Student: The target is a DUF6894 domain-containing protein from an unclassified Mesorhizobium.

Target sequence: MNRYFFDVYNSDGQVLDDDGQFFESRDRARAEALRILHDIARDEMPDRDLVKLTVKVRSDGGAQMFEASLILTSGWSA

Starting antibody Fv: VH: EVQLLESGGGLVQPGGSLRLSCAASGFTSLGPGMSWVRQAPGKGLEWVSAISSKGSLIYYADSVKGRFTISRDNSKNTLYLQMNSLRAEDTAVYYCAKRQLILWYWGQGTLVTVSS VL: DIQMTQSPSSLSASVGDRVTITCRASQSIDFRLNWYQQKPGKAPKLLIYAASNRPSGVPSRFSGSGSGTDFTLTISSLQPEDFATYYCQQDITSYPFTFGQGTKVEIK

Computed backbone of the complex, before any changes:
Amino acid sequence: MNRYFFDVYNSDGQVLDDDGQFFESRDRARAEALRILHDIARDEMPDRDLVKLTVKVRSDGGAQMFEASLILTSGWSA
Amino acid sequence: EVQLLESGGGLVQPGGSLRLSCAASGFTSLGPGMSWVRQAPGKGLEWVSAISSKGSLIYYADSVKGRFTISRDNSKNTLYLQMNSLRAEDTAVYYCAKRQLILWYWGQGTLVTVSS
Amino acid sequence: DIQMTQSPSSLSASVGDRVTITCRASQSIDFRLNWYQQKPGKAPKLLIYAASNRPSGVPSRFSGSGSGTDFTLTISSLQPEDFATYYCQQDITSYPFTFGQGTKVEIK
Repeated sequence: MNRYFFDVYNSDGQVLDDDGQFFESRDRARAEALRILHDIARDEMPDRDLVKLTVKVRSDGGAQMFEASLILTSGWSA
Repeated sequence: EVQLLESGGGLVQPGGSLRLSCAASGFTSLGPGMSWVRQAPGKGLEWVSAISSKGSLIYYADSVKGRFTISRDNSKNTLYLQMNSLRAEDTAVYYCAKRQLILWYWGQGTLVTVSS
Repeated sequence: DIQMTQSPSSLSASVGDRVTITCRASQSIDFRLNWYQQKPGKAPKLLIYAASNRPSGVPSRFSGSGSGTDFTLTISSLQPEDFATYYCQQDITSYPFTFGQGTKVEIK
């Protein structure tokens, strides 16, 4: 098992993960990052014309190993 | 440090009302909302209700729909459960629970007893 | 709703025993399964998250395995403080989530 850190960003700010959590593989850490992103998006997406949410996964040595973003843009047609 | 603290439990007669509170600290606004979970004496855990972090999405278990109202006050970081038309089967310890990123956090619970 | 079924409902064991508890989901939940320990009068305590991971401070004698629908919690050498009720919880989404009915582990 290796430790992974999950930093989360939206248009309002960021939350850096100081604790980190252990996963059996980087594939499981990636899957968890996508679940975190989905959960946050569910709470935020109905309210705005532009939403950008990002999760970044860092390894124990500090290197970023994975990043995913959800971006919603919306507008009335002319 | 992440903390959840419930209050407002007590003894109430059937048909009565009670309002529970859960004070939260150490959580960010990012992530899933909060839930109420209850446990009747000698029984298992039952999810009751949830509200999203922004308050825009609200969910109830069928057993409490129309009788319970979940709400939150983000300026006070507090979750509420208004319980109306209480029945004997609502007797339980009520917990608030939240997932922050990966881990689940629970309060210590508050006891609601509904009896004549 | 995803139904969670635990086996056994209760068991008796001695200090030092290897204990195995199983949990089955009514449909695939991938690896989204948590295990909790609960002692009388206390809130549930998270033991295992994401099927197999231990939070900081949970002893290494607790281990979890499984994916899809079938999951196992193992206590490799039961200690006096491990006599409690254990619950599985699926959280494939953050809400609603559901629990198994619990497994009571008692001293023999």

Tutor: The structures and effects discussed here come from a structural model, so they are plausible predictions that no measurement has verified.

Student: Numbering each chain sequentially, what do VH Leu30Ile and VH Lys54Arg do?

Tutor: The pair is predicted to be helpful and becomes the working design. In CDR-H1, Ile30 keeps leucine's contacts with target Val8, Asn10, Gln14 and Val15, and adds Tyr9 and Ile40. In CDR-H2, Arg54 remains near the like-charged target Arg48 but forms salt bridges to Asp12 and Glu44. Either the wider packing or the charge pairing could explain the gain.

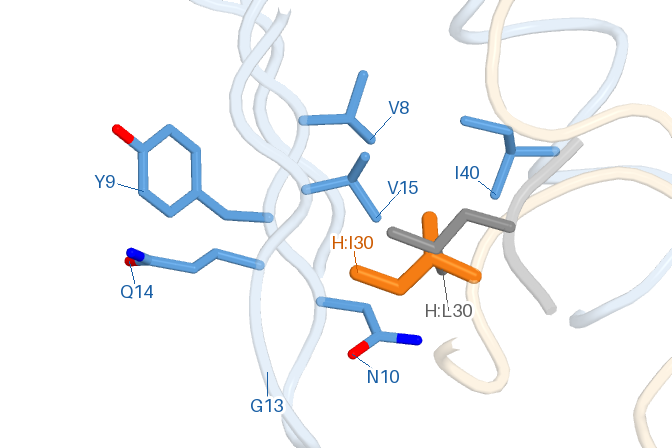
VH Leu30Ile is shown with the old side chain gray, the new one orange, and target residues, including Val8, Val15 and Ile40, blue. These views use one predicted model apiece and draw its polar contacts as dashes; the text counts only contacts that most of the models share.

Student: What about VH Ser29Asn with VH Ile30Arg?

Tutor: That mutant is predicted to be harmful, and the model cannot place it reliably. Ser29 only grazes the target, whereas Ile30 lies against its Val8, Val15 and Ile40. A charged arginine may suit that greasy patch poorly, though this is only an inference.

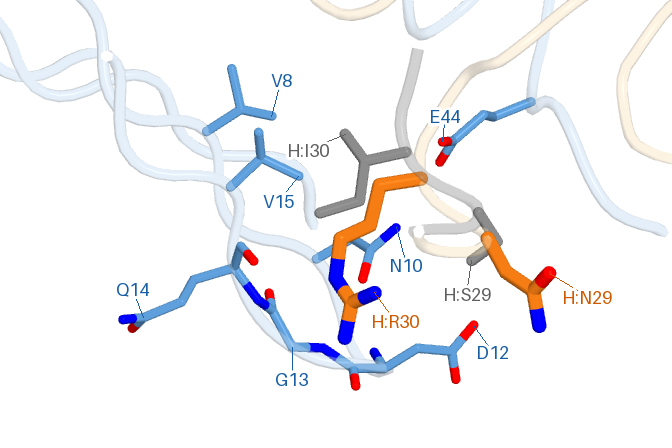
VH Ser29Asn and Ile30Arg appear with target Val8, Asn10, Asp12 and Val15.

Student: And VH Ile102Pro with VL Arg32Tyr?

Tutor: Harmful, by prediction, again with no dependable binding arrangement. In the working design, Ile102 of CDR-H3 touches target Gln21, and Arg32 of CDR-L1 pairs with target Glu32 and Asp39. Proline could distort its loop, and tyrosine removes a charge. This mutant cannot separate those effects.

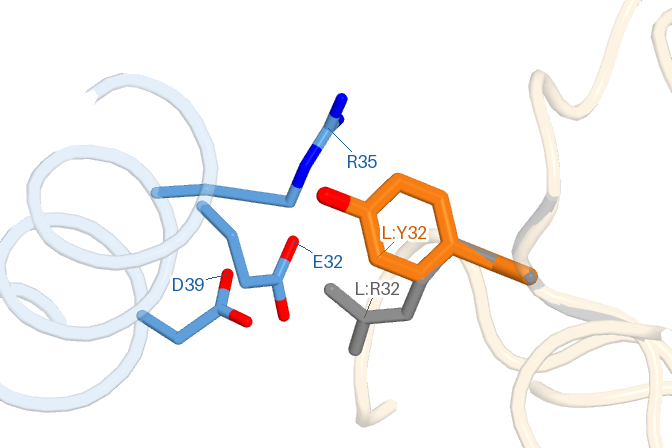
VL Arg32Tyr, laid onto the earlier pose, is shown with target Glu32, Arg35 and Asp39.

Student: How does VH Gly31Leu with VH Pro32Arg fare?

Tutor: It is predicted to be harmless, with no clear gain, so the working design stays. Leu31, like the glycine, hardly meets the target. Arg32 goes beyond proline's glancing contact, pairing with target Asp39 and resting on Ile40. However, VH Ile30 loses Ile40, and VL Phe31 loses target Phe23 and Glu32, so gains and losses may cancel.

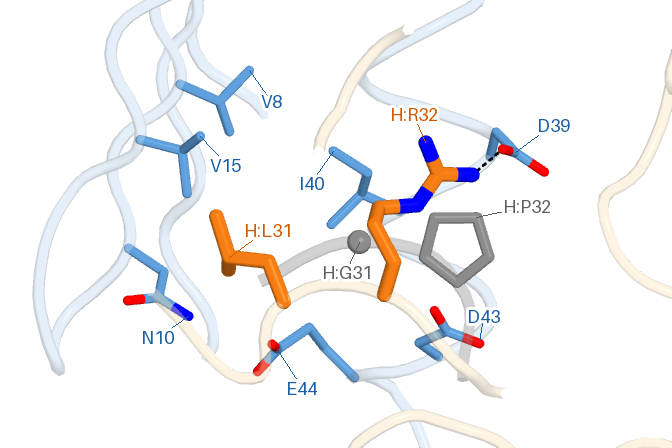
VH Gly31Leu and Pro32Arg are drawn with target Asp39, Ile40, Asp43 and Glu44.

Student: What happens when VL Arg32Tyr is combined with VL Asn53Ser?

Tutor: This combination is predicted to be helpful and is carried forward. Tyr32 gives up the salt bridges to target Glu32 and Asp39, instead lying against Arg35 and hydrogen bonding to the Ala31 backbone. A neutral ring may be a better neighbor for that arginine. In CDR-L2, Ser53 keeps the hydrogen bond to the target Phe22 backbone and packs against Phe22 rather than Gln21.

The binder also shifts, bringing VH Ser52, Ser53 and Arg54 into hydrogen bonds with target Asp43, so neither substitution gets sole credit. Since the tyrosine is tolerated here, VH Pro102 becomes the likelier cause of the earlier setback.

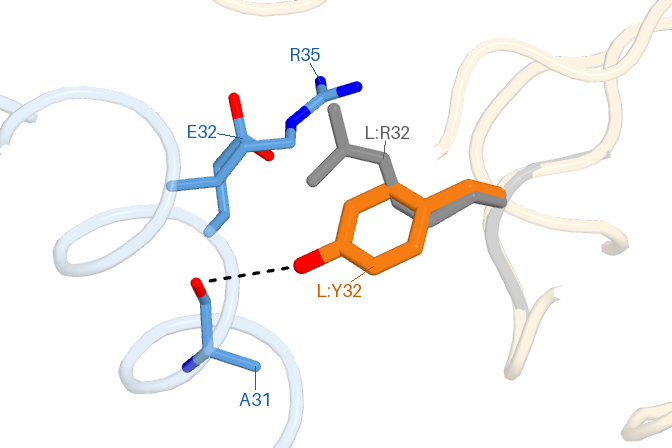
VL Arg32Tyr is shown with target Ala31, Glu32 and Arg35, the old binder laid onto the new pose.

Student: What comes of VH Arg99Thr with VL Ile92Pro?

Tutor: The prediction is that they are harmful. Arg99 in CDR-H3 forms a salt bridge with target Asp39, despite the nearby positive Arg35, while the short, neutral threonine makes no lasting contact. VL position 92 only brushes target Arg35 either way. The lost charge pair is the apparent cost, though proline may also strain CDR-L3.

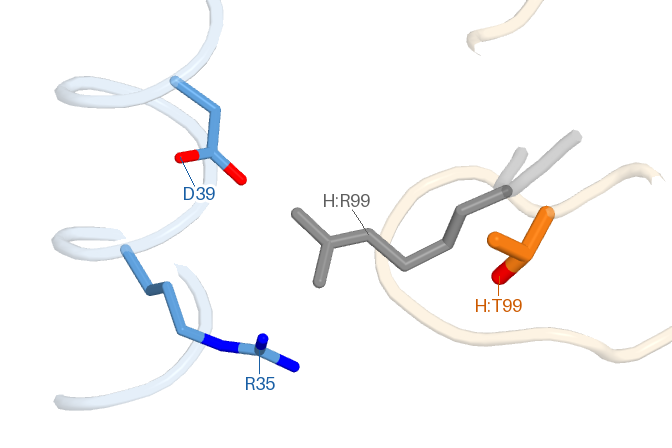
VH Arg99Thr appears with target Arg35 and Asp39.

Student: And VH Ser29Leu with VL Ser94Leu?

Tutor: These are predicted to be harmless but bring no improvement, and are not kept. Neither residue at VH position 29 engages the target consistently. In CDR-L3, leucine cannot make Ser94's hydrogen bond to target Asp39, which suggests that bond is dispensable.

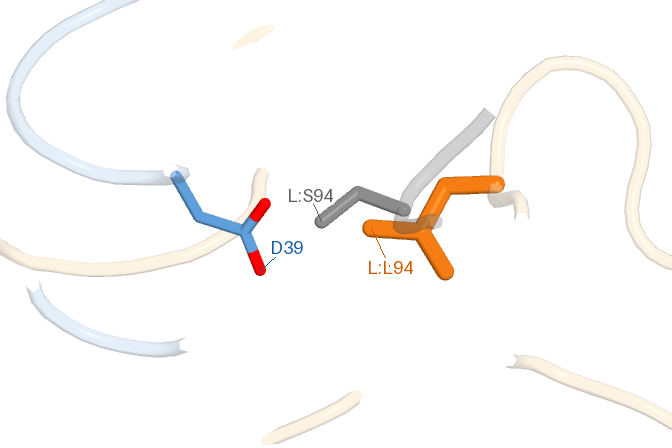
VL Ser94Leu is drawn with target Asp39.

Student: What does VL Phe31Thr do alone?

Tutor: It is predicted to be very harmful. This CDR-L1 phenylalanine spans target Phe23 on a strand and Arg28 and Ala31 on the helix, whereas threonine reaches only Arg28. Neighboring VL Tyr32 also loses its hydrogen bond to target Ala31. The large nonpolar ring probably both covers this surface and positions the loop.

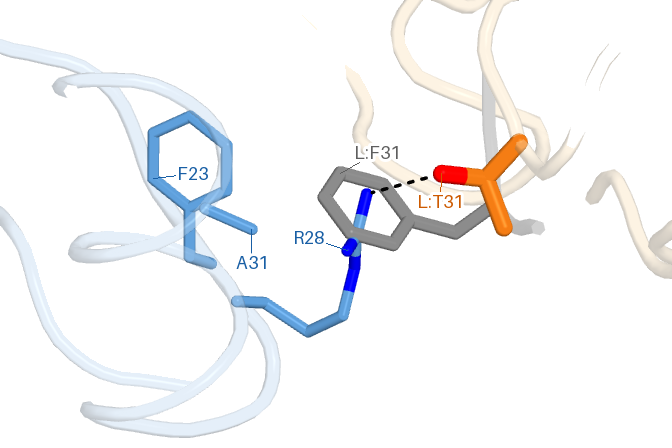
VL Phe31Thr is shown with target Phe23, Arg28 and Ala31.

Student: How about VH Gly33Tyr?

Tutor: The tyrosine is predicted to be helpful and joins the working design. Neither residue holds any contact with the target, so contacts do not explain the gain. Replacing a flexible glycine might steady CDR-H1, but that is conjecture.

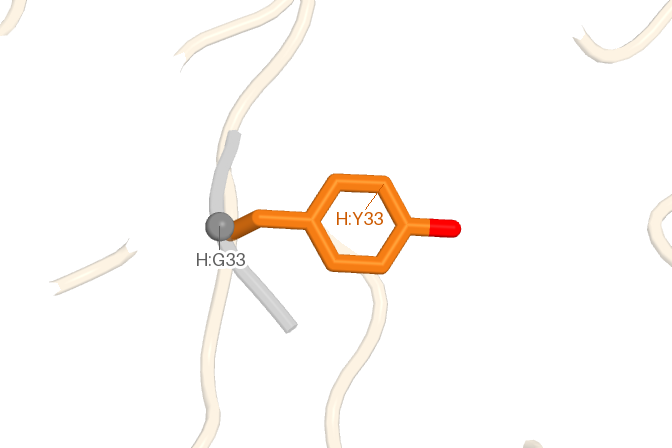
VH Gly33Tyr is shown, with no target residue close enough to draw.

Student: What is the effect of VH Thr28Val with VL Phe31Tyr?

Tutor: Together they are predicted to be severely harmful. Val28 packs against target Val15, which threonine only skims. Tyr31 keeps target Arg28 but loses Phe23 and Ala31, and VL Tyr32 again loses its backbone partner. The resemblance to VL Phe31Thr points to position 31, where an added hydroxyl may not fit, although the valine could contribute.

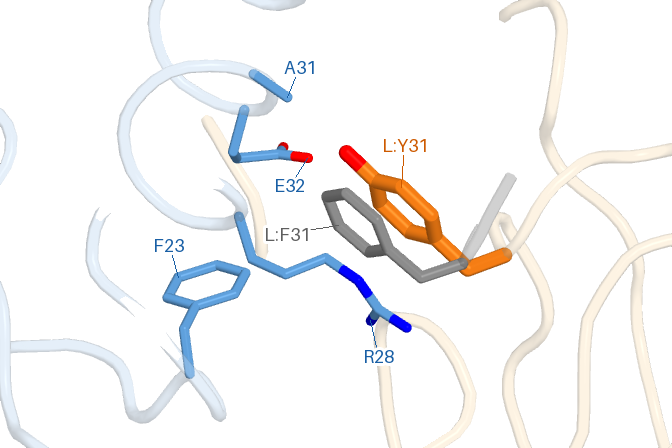
VL Phe31Tyr appears with target Phe23, Arg28, Ala31 and Glu32.

Student: And VH Gly31Ile with VH Pro32Leu?

Tutor: This mutant is predicted to be helpful, and both substitutions are adopted. Ile31 stays clear of the target, as glycine does. Leu32 reaches target Ile36, a natural hydrophobic partner, where proline has no stable contact. Elsewhere, VH Thr28 gains a hydrogen bond to target Asp19, and VH Arg99 a salt bridge to Glu32. New packing and a reshaped loop may both contribute.

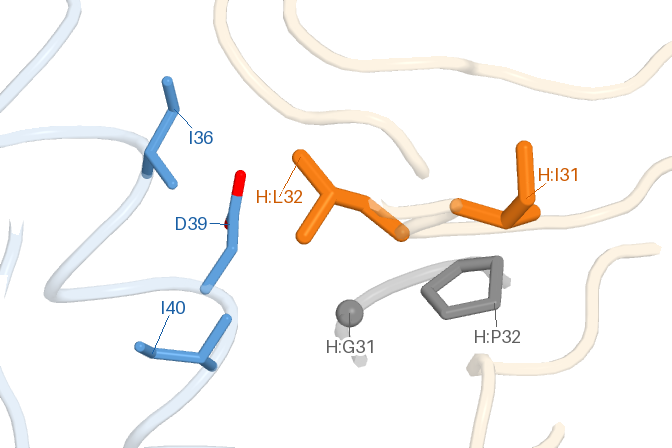
VH Gly31Ile and Pro32Leu are drawn with target Ile36, Asp39 and Ile40.

Student: What about VH Ser29Leu with VH Ile102Val?

Tutor: The model predicts this to be harmful. Ser29 now hydrogen bonds to target Asp17, and leucine trades that for contact with Val15, while VH Thr28 loses its bond to target Asp19. Val102 keeps isoleucine's partners, target Gln21, Phe23 and Glu32. Leu29 is tolerated in the earlier mutant, where serine has no bond to lose, so its cost may depend on context. The smaller valine could also be responsible.

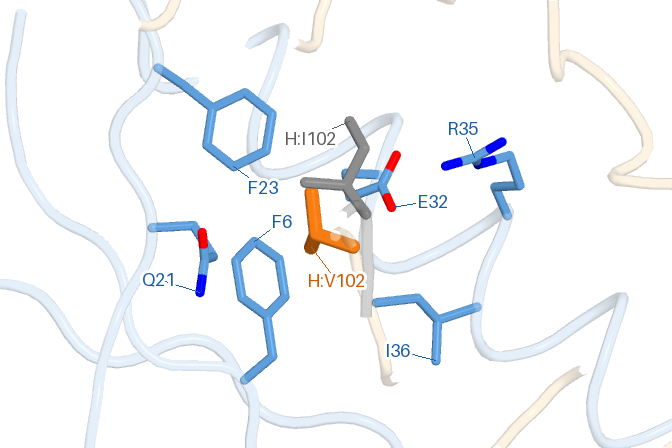
VH Ile102Val is shown with target Gln21, Phe23 and Glu32.

Student: What does VH Ser53Gly do?

Tutor: It too is predicted to be harmful. Glycine retains the backbone hydrogen bond to target Asp43, so the local contact offers no explanation. Farther away, VH Thr28 loses target Asp19 and VH Arg99 loses Glu32. A more flexible CDR-H2 may unsettle the neighboring loops.

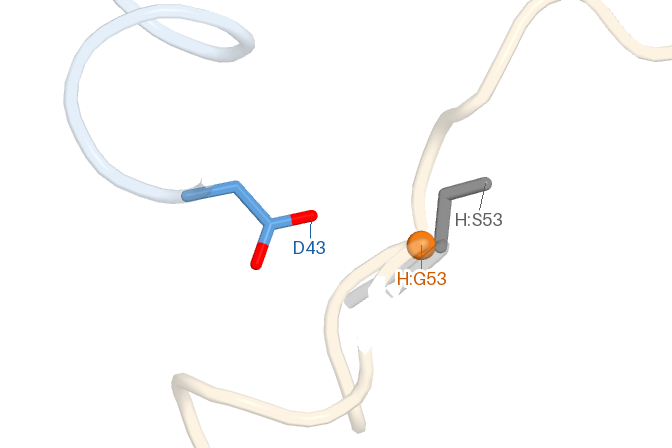
VH Ser53Gly appears with target Asp43.

Student: And VH Ser53Asn with VH Leu101Ile?

Tutor: They are predicted to be harmless, leaving the working design as it is. Asn53 makes the same backbone bond to target Asp43, and Ile101 in CDR-H3 meets target Phe6, Gln21 and Ile36 just as leucine does. Position 53 seems to accept another small polar residue, and 101 a similarly sized aliphatic one.

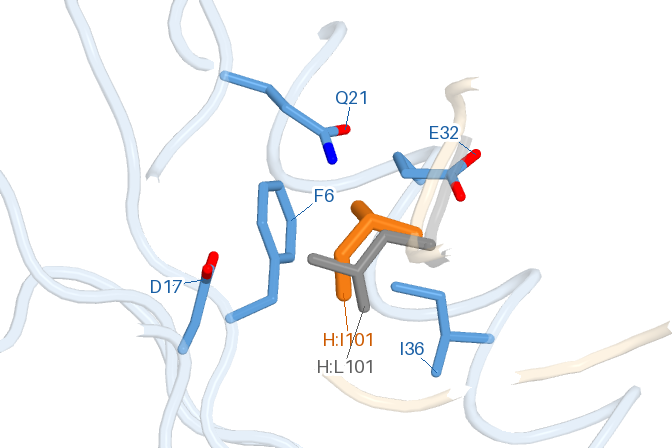
VH Leu101Ile is drawn with target Phe6, Gln21 and Ile36.

Student: How does VL Tyr95Thr turn out?

Tutor: Harmless is the prediction, with no gain to carry forward. Tyr95 in CDR-L3 lies against target Arg42 and hydrogen bonds to it, while threonine loses hold of it. That contact appears to matter little, perhaps because VH Leu57 and Tyr59 also engage this arginine.

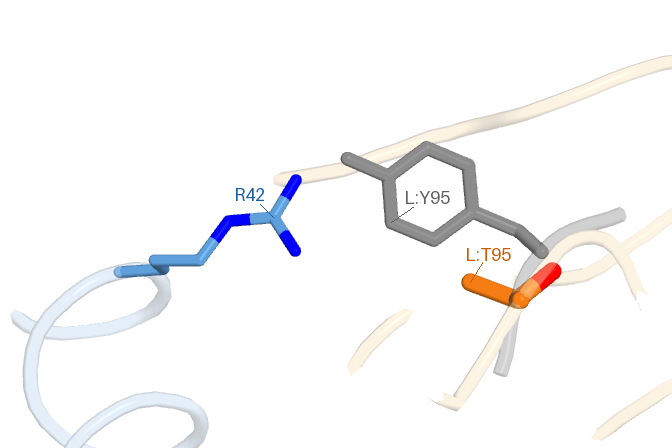
VL Tyr95Thr is shown with target Arg42.

Student: What about VH Leu101Phe with VL Phe31Tyr?

Tutor: That pairing is predicted to be strongly harmful. Phe101 keeps target Phe6 and Ile36 but exchanges Gln21 for Val8 and Asp17. Tyr31 again loses target Ala31, and VL Ala50 loses Phe23 and Arg28. Tyr31 is common to both mutants with this tyrosine and a large drop, making it the main suspect, but the bulkier Phe101 may add to the damage.

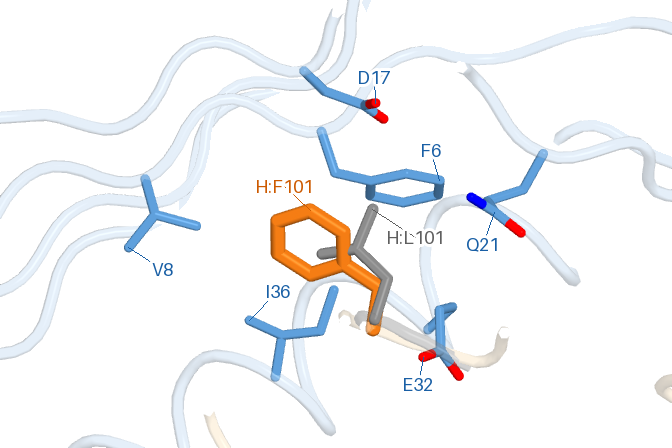
VH Leu101Phe appears with target Phe6, Val8, Asp17, Gln21 and Ile36.

Student: Which design is best overall?

Tutor: The one carrying VH Leu30Ile, Gly31Ile, Pro32Leu, Gly33Tyr and Lys54Arg, with VL Arg32Tyr and Asn53Ser. It is predicted to be far better than the start, with a confidently modelled interface.

Its sequence is: VH: EVQLLESGGGLVQPGGSLRLSCAASGFTSIILYMSWVRQAPGKGLEWVSAISSRGSLIYYADSVKGRFTISRDNSKNTLYLQMNSLRAEDTAVYYCAKRQLILWYWGQGTLVTVSS VL: DIQMTQSPSSLSASVGDRVTITCRASQSIDFYLNWYQQKPGKAPKLLIYAASSRPSGVPSRFSGSGSGTDFTLTISSLQPEDFATYYCQQDITSYPFTFGQGTKVEIK

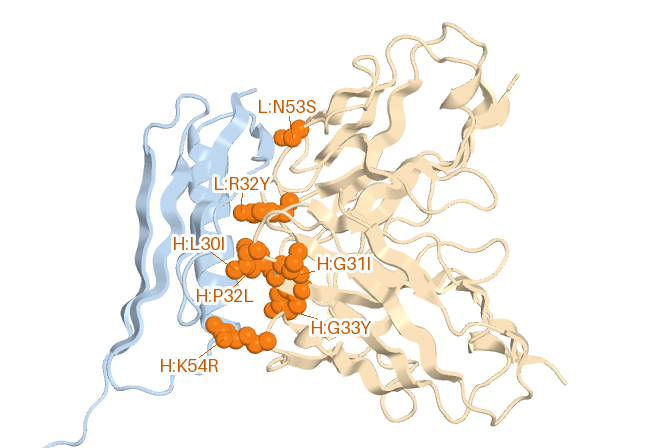
The final complex shows the target in pale blue and the binder in pale orange, with side chains that differ from the start as orange spheres.

Student: What does this target want from a binder?

Tutor: The predictions favor nonpolar side chains where its helix meets its strands. The clearest case is phenylalanine at VL 31, against target Arg28 and Ala31. Aliphatic residues at VH 30, 32, 101 and 102 cover target Val8, Val15, Ile36, Phe6 and Phe23.

Around that core, they favor arginine at VH 54 for target Asp12 and Glu44, and at VH 99 for Glu32 and Asp39. Target Arg35 is met by VL Tyr32 and Asp91, Asp43 by small polar residues in CDR-H2, and Asp17 and Asp19 by VH Ser29 and Thr28. Tyrosine at VH 33 is favored without a direct contact, while VL 94 and 95 look permissive.

They disfavor threonine at VL 31 and glycine at VH 53. Judging from paired substitutions, tyrosine at VL 31 is also best avoided, as are, less certainly, arginine at VH 30, threonine at VH 99 and proline at VH 102.